User: How can a nanobody grip a largely helical surface where charged side chains, which prefer water, sit among greasy ones, which prefer burial? The target is a bacterial HEPN domain-containing protein, possibly just one domain of it.

Target sequence: MICYIHILTICAESPKLLYNAALFRVRNIFTGYDKEHRTENEVEVFQEVALLQRSYPNMHVRRVISYTHLEKMMRVTENADFFSGLPRQTAQQMVKQSVTDFKNWLASLREYKKHTRKVSG

Starting nanobody: QVQLQESGGGLVQPGGSLRLSCAASGTTFKFYLAGWYRQAPGKERELVASIYKERRIEYAESVEGRFTISRDNVKNTLYLQMNSLKPEDTAMYYCRDDYYKSWGQGTQVTVSS

Co-folded model of the target and the binder:
């Protein structure tokens, strides 16, 4: 893991921790959306969505959360990985990358399923 | 669903104190986003105090330093300690669970000499 030499309070794992914290939220919003019986992780994340929407009533979170909504949600919940001392641009890029990667994964999954539907006997 | 019941309101002189309670059933405050709201006659309901995971606490500017929100996870109860009460604090006070979007029936607080 790489720690920035001139930022002694930031461990090399900080950008990866933020990326994973953001992706955790993206995934749990996706799997928990309109779900009647949410897992504990989904409940926790949807409580964060509720705080976001109370703070910004016009922000309507969709099944795939936008970067803009996710970044604001992590700010209003005071997420420790987001406020870990990373440069602002780096923190924003990690959050943006998690949304982008999730969207790319969904697109790839749909394409893969098109080519593997046939079961060989 | 969450059922909420407020108590602890009443008549008090300016400078006095009251402690509001909100009993909740069907949920646990460990995963609970909750708050106190108030509505004075002829005004819109406004947020007074909120708590999220005992970590993020917000107060309206008009009550900051005088009111304290807290919760008891064992009793599944939300509290609002109101000190240094002023006539402008007179209102119906409601608790709310923002995740389940449930309201209590309200408890009246009246600050008057």
């Amino acid at each position: 893991m790489i720690c920035y030499i001139h930022i002694l309070t930031i461990c090399a794992e900080s950008p990866k921790l933020l990326y994973n914290a953001a992706l955790f939220r993206v995934r749990n919003i996706f799997t928990g959306y309109d779900k009647e019986h949410r897992t504990e992780n989904e409940v926790e994340v949807f409580q964060e969505v509720a705080l976001l929407q109370r703070s910004y009533p016009n922000m309507h979170v969709r099944r795939v959360i936008s970067y803009t909504h996710l970044e604001k949600m992590m700010r209003v919940t005071e997420n420790a990985d987001f406020f870990s001392g990373l440069p602002r641009q780096t923190a924003q890029q990690m959050v943006k990358q998690s949304v982008t990667d999730f969207k790319n994964w969904l697109a790839s999954l749909r394409e893969y399923k098109k080519h593997t539907r046939k079961v060989s006997g | 669903q969450v059922q909420l019941q407020e108590s602890g309101g009443g008549l008090v002189q300016p400078g006095g104190s009251l402690r509001l309670s909100c009993a909740a059933s069907g949920t646990t405050f460990k995963f609970y986003l909750a708050g106190w709201y108030r509505q004075a006659p002829g005004k819109e309901r406004e947020l007074v105090a909120s708590i999220y995971k005992e970590r993020r606490i917000e107060y309206a500017e008009s009550v900051e330093g005088r009111f304290t929100i807290s919760r008891d996870n064992v009793k599944n109860t939300l509290y609002l300690q109101m000190n240094s009460l002023k006539p402008e604090d007179t209102a119906m006070y409601y608790c709310r669970d923002d995740y389940y979007k449930s309201w209590g029936q309200g408890t009246q607080v009246t600050v008057s000499s």

Model: It needs to cover the nonpolar patches while leaving charged groups with partners or access to water. All structures and effects of substitutions here are computed by prediction, not measured. Numbering runs sequentially along each chain, without an antibody scheme.

User: Is Y99Q predicted to give the target a stronger partner than the starting nanobody?

Model: No, a weaker one. The binder's Tyr99, in CDR3, hydrogen-bonds to the target's Arg38 and rests against Val43, Phe46 and Gln47. Glutamine can hydrogen-bond but lacks the broad ring, and the variant has no reliable placement.

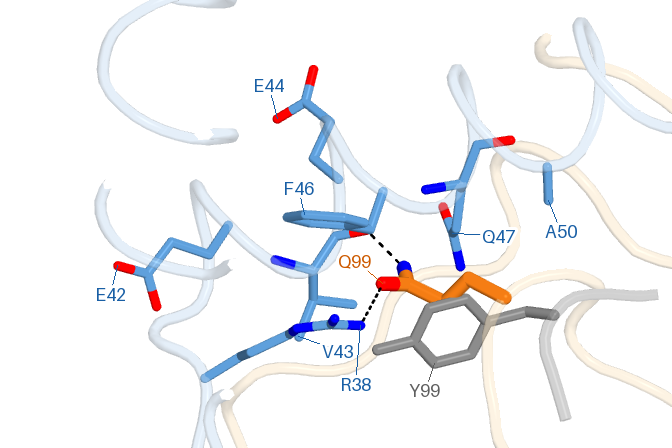
Y99Q near the target's Arg38, Val43, Phe46 and Gln47, with the old side chain gray, the new one orange and target residues blue. Here and below, any dashes link polar atoms that lie close in one sampled model; the description keeps to bonds found in a majority of the models.

User: In what direction, if any, would Y99G move predicted binding?

Model: Downward. Glycine removes the side chain that provides both the packing and the bond to the target's Arg38. The binder's position becomes uncertain.

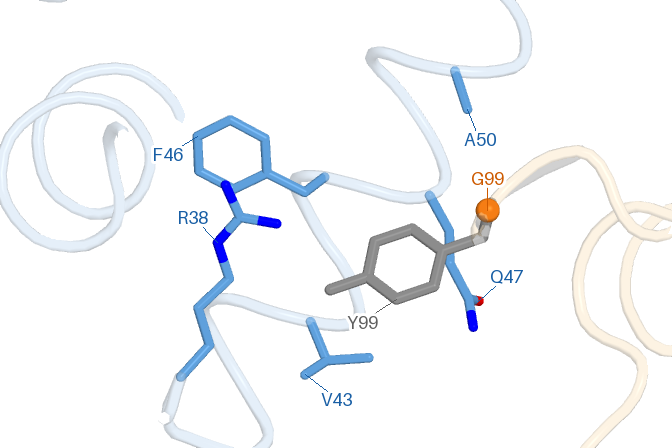
Y99G laid onto the earlier pose, near the target's Arg38, Phe46 and Gln47.

User: Is the L33E variant expected to bind more tightly?

Model: No, predicted binding is weaker. The binder's Leu33, in CDR1, covers the target's helical Ala50 and Leu51. A carboxylate probably pays too much to shed water there, and no dependable pose emerges.

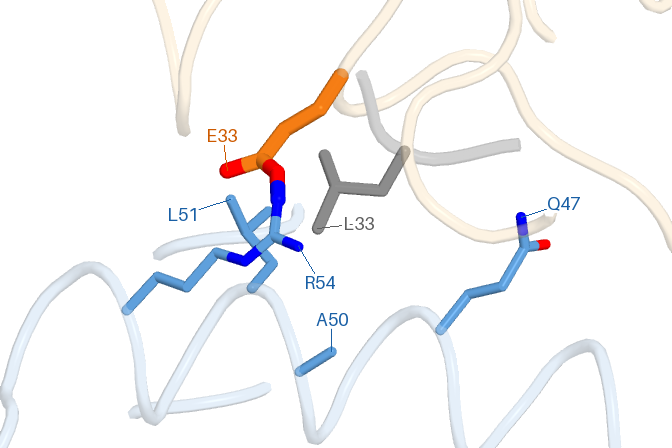
L33E beside the target's Ala50, Leu51 and Arg54.

User: Does Y99I make a stronger predicted partner?

Model: No, a weaker one, so the starting design stands. Isoleucine is greasy but has no flat ring for the target's Phe46 or hydroxyl for Arg38. With the pose unresolved, hydrophobicity alone appears insufficient.

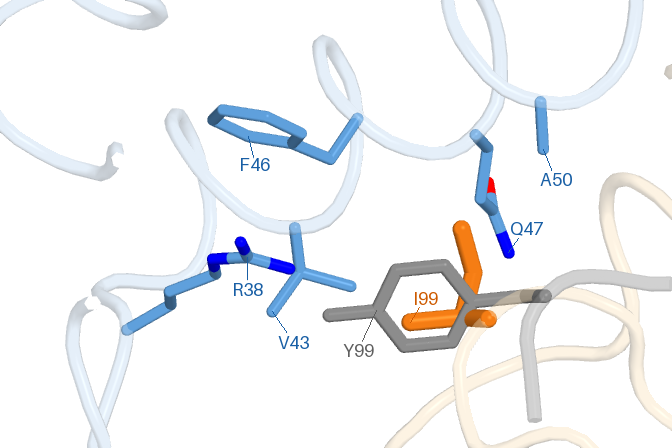
Y99I near the target's Arg38, Val43 and Phe46.

User: Which way would R56T move predicted binding?

Model: Upward, and it carries forward. The binder's Arg56, in CDR2, lies against the target's Leu51 and Val76 and hydrogen-bonds to the Val76 backbone, whereas threonine makes no consistent contact at this stage. Elsewhere, the binder's Tyr32 gains packing on the target's Glu44, and the binder's Arg55 forms a salt bridge with the target's Glu78. Removing the long arginine may let the loops settle better.

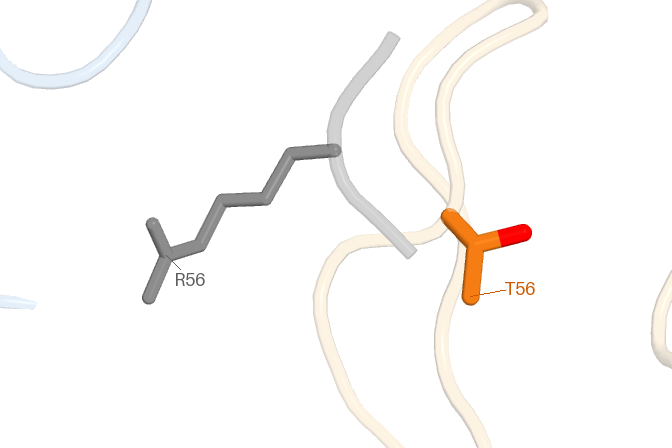
R56T with the old binder laid onto the new pose and no target residue close enough to draw.

User: Would L33G bind more tightly than the best design so far?

Model: No, predicted binding is far weaker, with no trustworthy pose. Glycine leaves nothing to cover the target's Ala50 and Leu51, and may also loosen the binder's backbone.

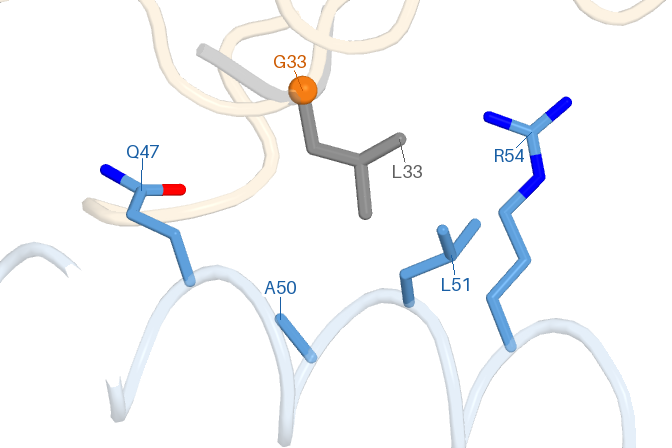
L33G laid onto the earlier pose, beside the target's Ala50 and Leu51.

User: Do Y32F and D98K together give the target a stronger partner?

Model: No, a much weaker one is predicted, and it lacks a clear placement. The binder's Tyr32 sits against the target's Glu44 and Gln47, while its Asp98 forms a salt bridge with the target's Arg54. Lysine would turn that attraction into repulsion, a plausible cause, but the loss of the tyrosine hydroxyl is not tested separately.

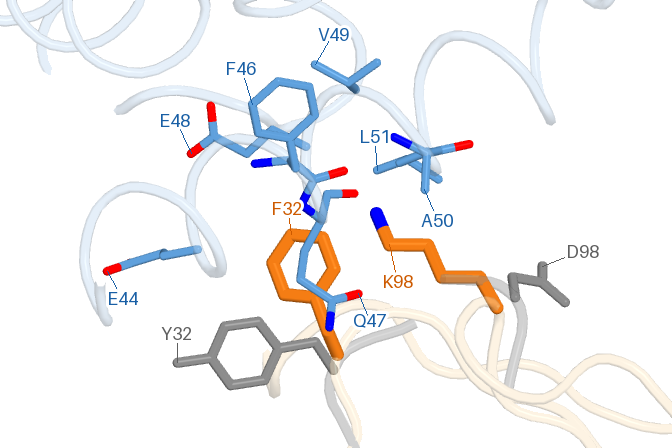
Y32F with D98K laid onto the earlier pose, with the target's Glu44, Gln47 and Leu51 among the residues drawn.

User: In what direction would F31I with Y52F move predicted binding?

Model: Upward, and both are kept. In CDR1, the binder's Phe31 has no consistent contact, and Ile31 only grazes the target's Gln47. In CDR2, Phe52 retains tyrosine's packing on the target's Leu51 and Thr77 and adds Glu48. The binder's Phe29 also gains contact with the target's Glu40, and the backbones of the binder's Lys30 and Tyr32 hydrogen-bond to the target's Gln47. CDR1 seems better seated, though neither substitution can be credited alone.

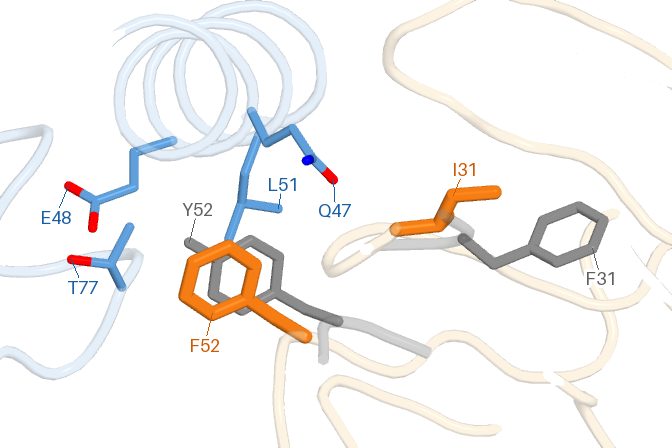
F31I and Y52F near the target's Gln47, Glu48, Leu51 and Thr77.

User: Does the F29D variant bind more tightly than the best design so far?

Model: Yes, it is predicted to, and it becomes the new base. The binder's Phe29 touches the target's Thr39, Glu40 and Val43, while aspartate keeps only Val43. The contacts do not explain the gain, although a charged group may suit this spot if it is partly exposed.

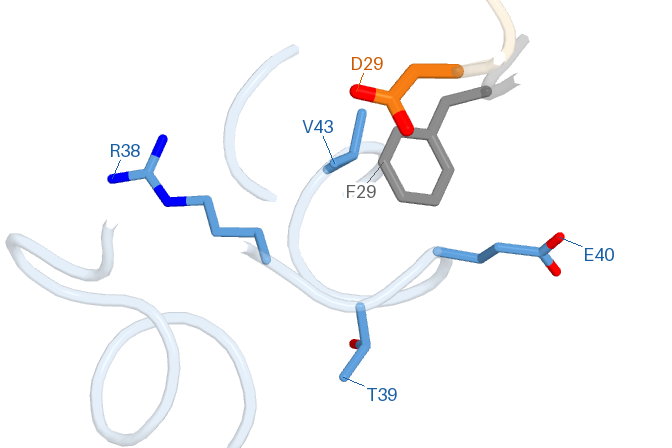
F29D near the target's Arg38, Thr39, Glu40 and Val43.

User: Does F52M offer a stronger predicted partner?

Model: No, a weaker one. The binder's Phe52 now spans the target's Gln47, Glu48, Leu51 and Thr77. Methionine loses Thr77, suggesting that a rigid ring fills this space better than a flexible chain.

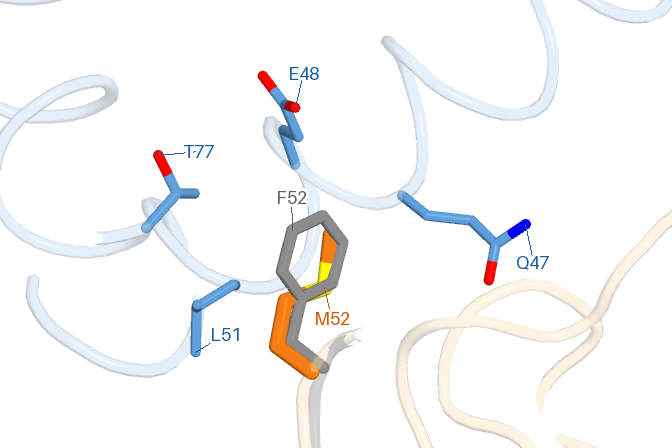
F52M among the target's Gln47, Glu48, Leu51 and Thr77.

User: Where would L33K take predicted binding?

Model: Sharply downward, with no settled pose. Besides covering the target's Ala50 and Leu51, the binder's Leu33 now hydrogen-bonds to the target's Gln47 through its backbone. Both charges and glycine fare poorly here, which points to a need for nonpolar bulk.

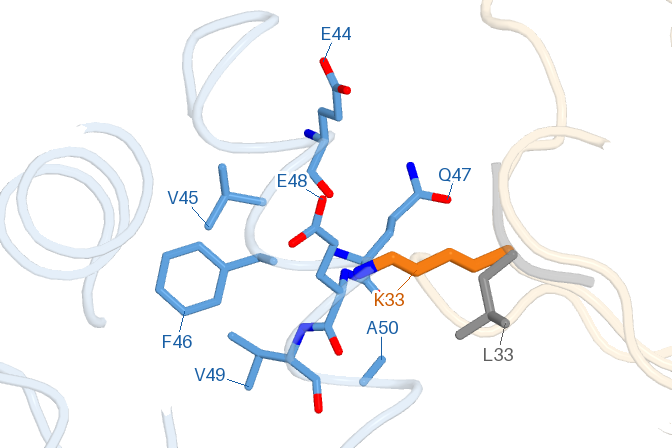
L33K laid onto the earlier pose, near the target's Gln47 and Ala50.

User: Is Y99H expected to bind more tightly?

Model: No, predicted binding is weaker. Histidine touches the target's Val43 and Gln47 but loses tyrosine's contact with Phe46 and hydrogen bond to Arg38. Its smaller ring probably cannot reach both.

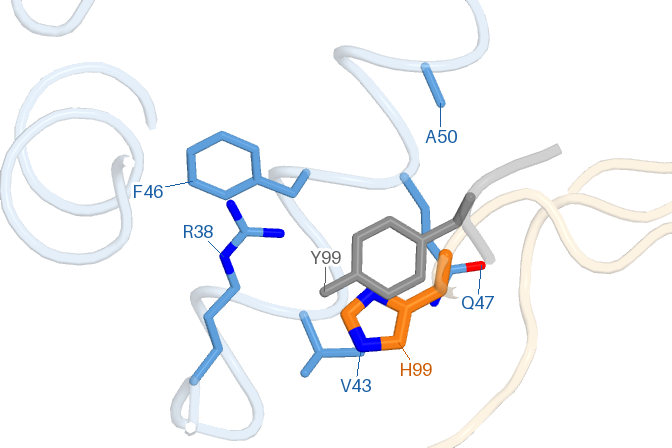
Y99H near the target's Arg38, Val43, Phe46 and Gln47.

User: Do K30H and Y99Q make a stronger partner than the best design so far?

Model: No, the prediction is a far weaker one, without a reliable pose. The binder's Lys30 bonds to the target's Gln47 through its backbone, which histidine could in principle do too. Y99Q again removes the ring and hydroxyl that meet the target's Phe46 and Arg38. It is unfavorable alone in the starting design, but the share due to K30H is unknown.

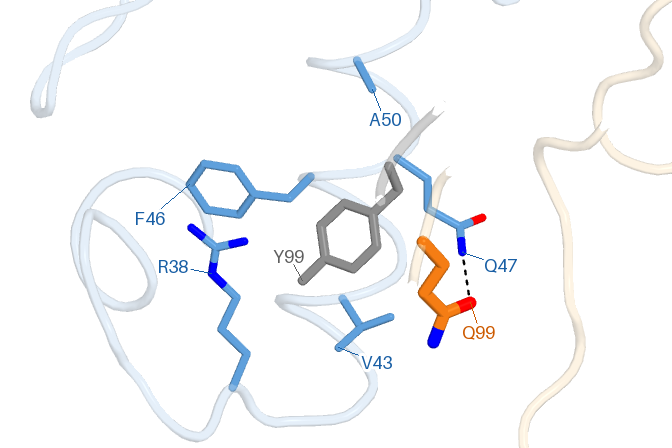
The Y99Q site of the double variant, near the target's Arg38, Phe46 and Gln47.

User: In what direction would R55S move predicted binding?

Model: Upward, so it is retained. By now the binder's Arg55 only brushes the target's Glu78 and Ala80, and serine just brushes Glu78. These contacts leave the gain unexplained, though a long, charged side chain with no firm partner may be a liability.

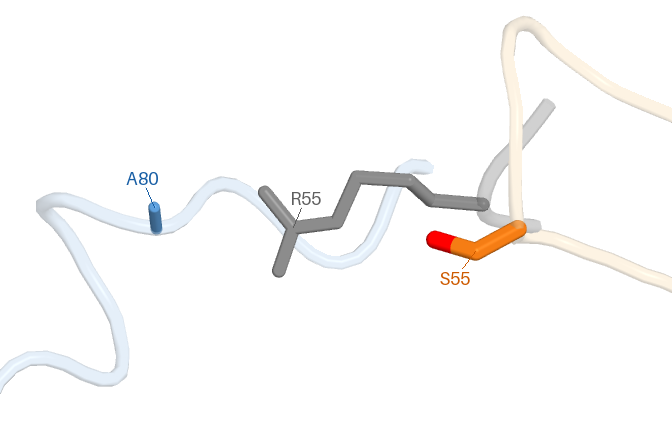
R55S near the target's Ala80.

User: Would S55N with D98G bind more tightly?

Model: No, predicted binding is weaker. The binder's Asn55 skims the target's Glu78 much as serine does. Gly98 gives up the salt bridge to the target's Arg54 for a faint touch on Ala50. That loss is the likelier cause, though the pair is not separated.

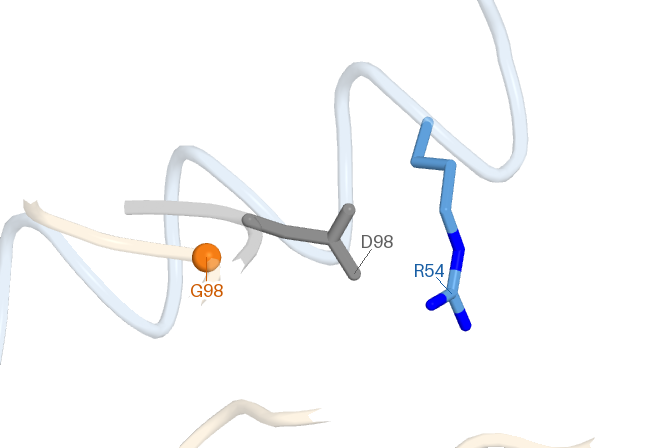
The D98G site of the double variant, beside the target's Arg54.

User: Do E58Q and Y99W give the target a stronger partner?

Model: No, a far weaker one is predicted. At binder position 58, in CDR2, a salt bridge to the target's Arg54 becomes a hydrogen bond from a neutral amide. Trp99 lies against the target's Arg38, Val43, Phe46 and Gln47 but loses tyrosine's hydrogen bond to Arg38. Either change could hurt, and the wider packing evidently does not compensate.

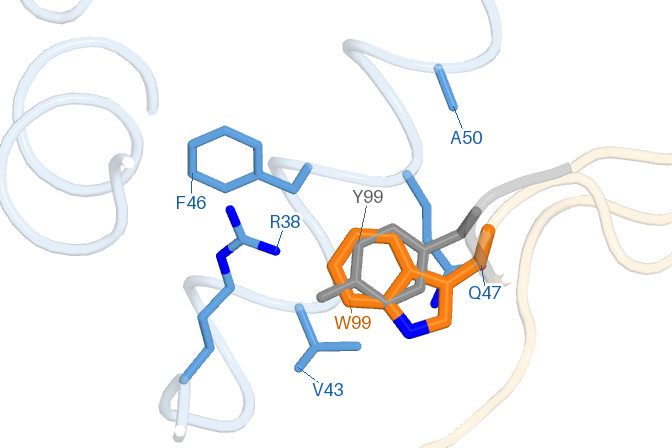
The Y99W site of the double variant, near the target's Arg38, Val43, Phe46 and Gln47.

User: Which design comes out best overall?

Model: The one from the R55S step, carrying F29D, F31I, Y52F, R55S and R56T. It is predicted to bind far better than the start, with a confidently modelled interface.

Final nanobody: QVQLQESGGGLVQPGGSLRLSCAASGTTDKIYLAGWYRQAPGKERELVASIFKESTIEYAESVEGRFTISRDNVKNTLYLQMNSLKPEDTAMYYCRDDYYKSWGQGTQVTVSS

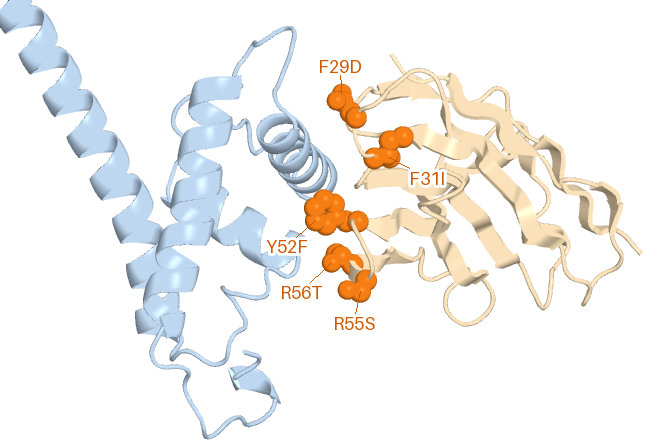
The final complex, with the target pale blue, the binder pale orange and side chains that differ from the start as orange spheres.

User: What does this target want from a binder?

Model: The predictions favor three anchors on the binder: leucine at 33 over the target's Ala50 and Leu51, an aromatic ring at 52 against Leu51 and Thr77, and tyrosine at 99, reaching both Phe46 and Arg38.

Polar contacts surround them. The binder's Asp98, Glu58 and Ser50 engage the target's Arg54, and keeping both acids looks wise, although they are only changed in paired substitutions. The binder's backbone at 30, 32 and 33 hydrogen-bonds to the target's Gln47. The binder's Lys53 pairs with the target's Glu44 and Glu48, despite the like charge of Arg25 nearby.

At binder positions 29, 55 and 56, the predictions favor small polar or acidic residues over the original bulky ones, and in the final model Thr56 hydrogen-bonds to the target's Glu78 and the Thr77 backbone. They argue against charge or glycine at 33, methionine at 52, replacing Tyr99, and removing the negative charges that face the target's Arg54.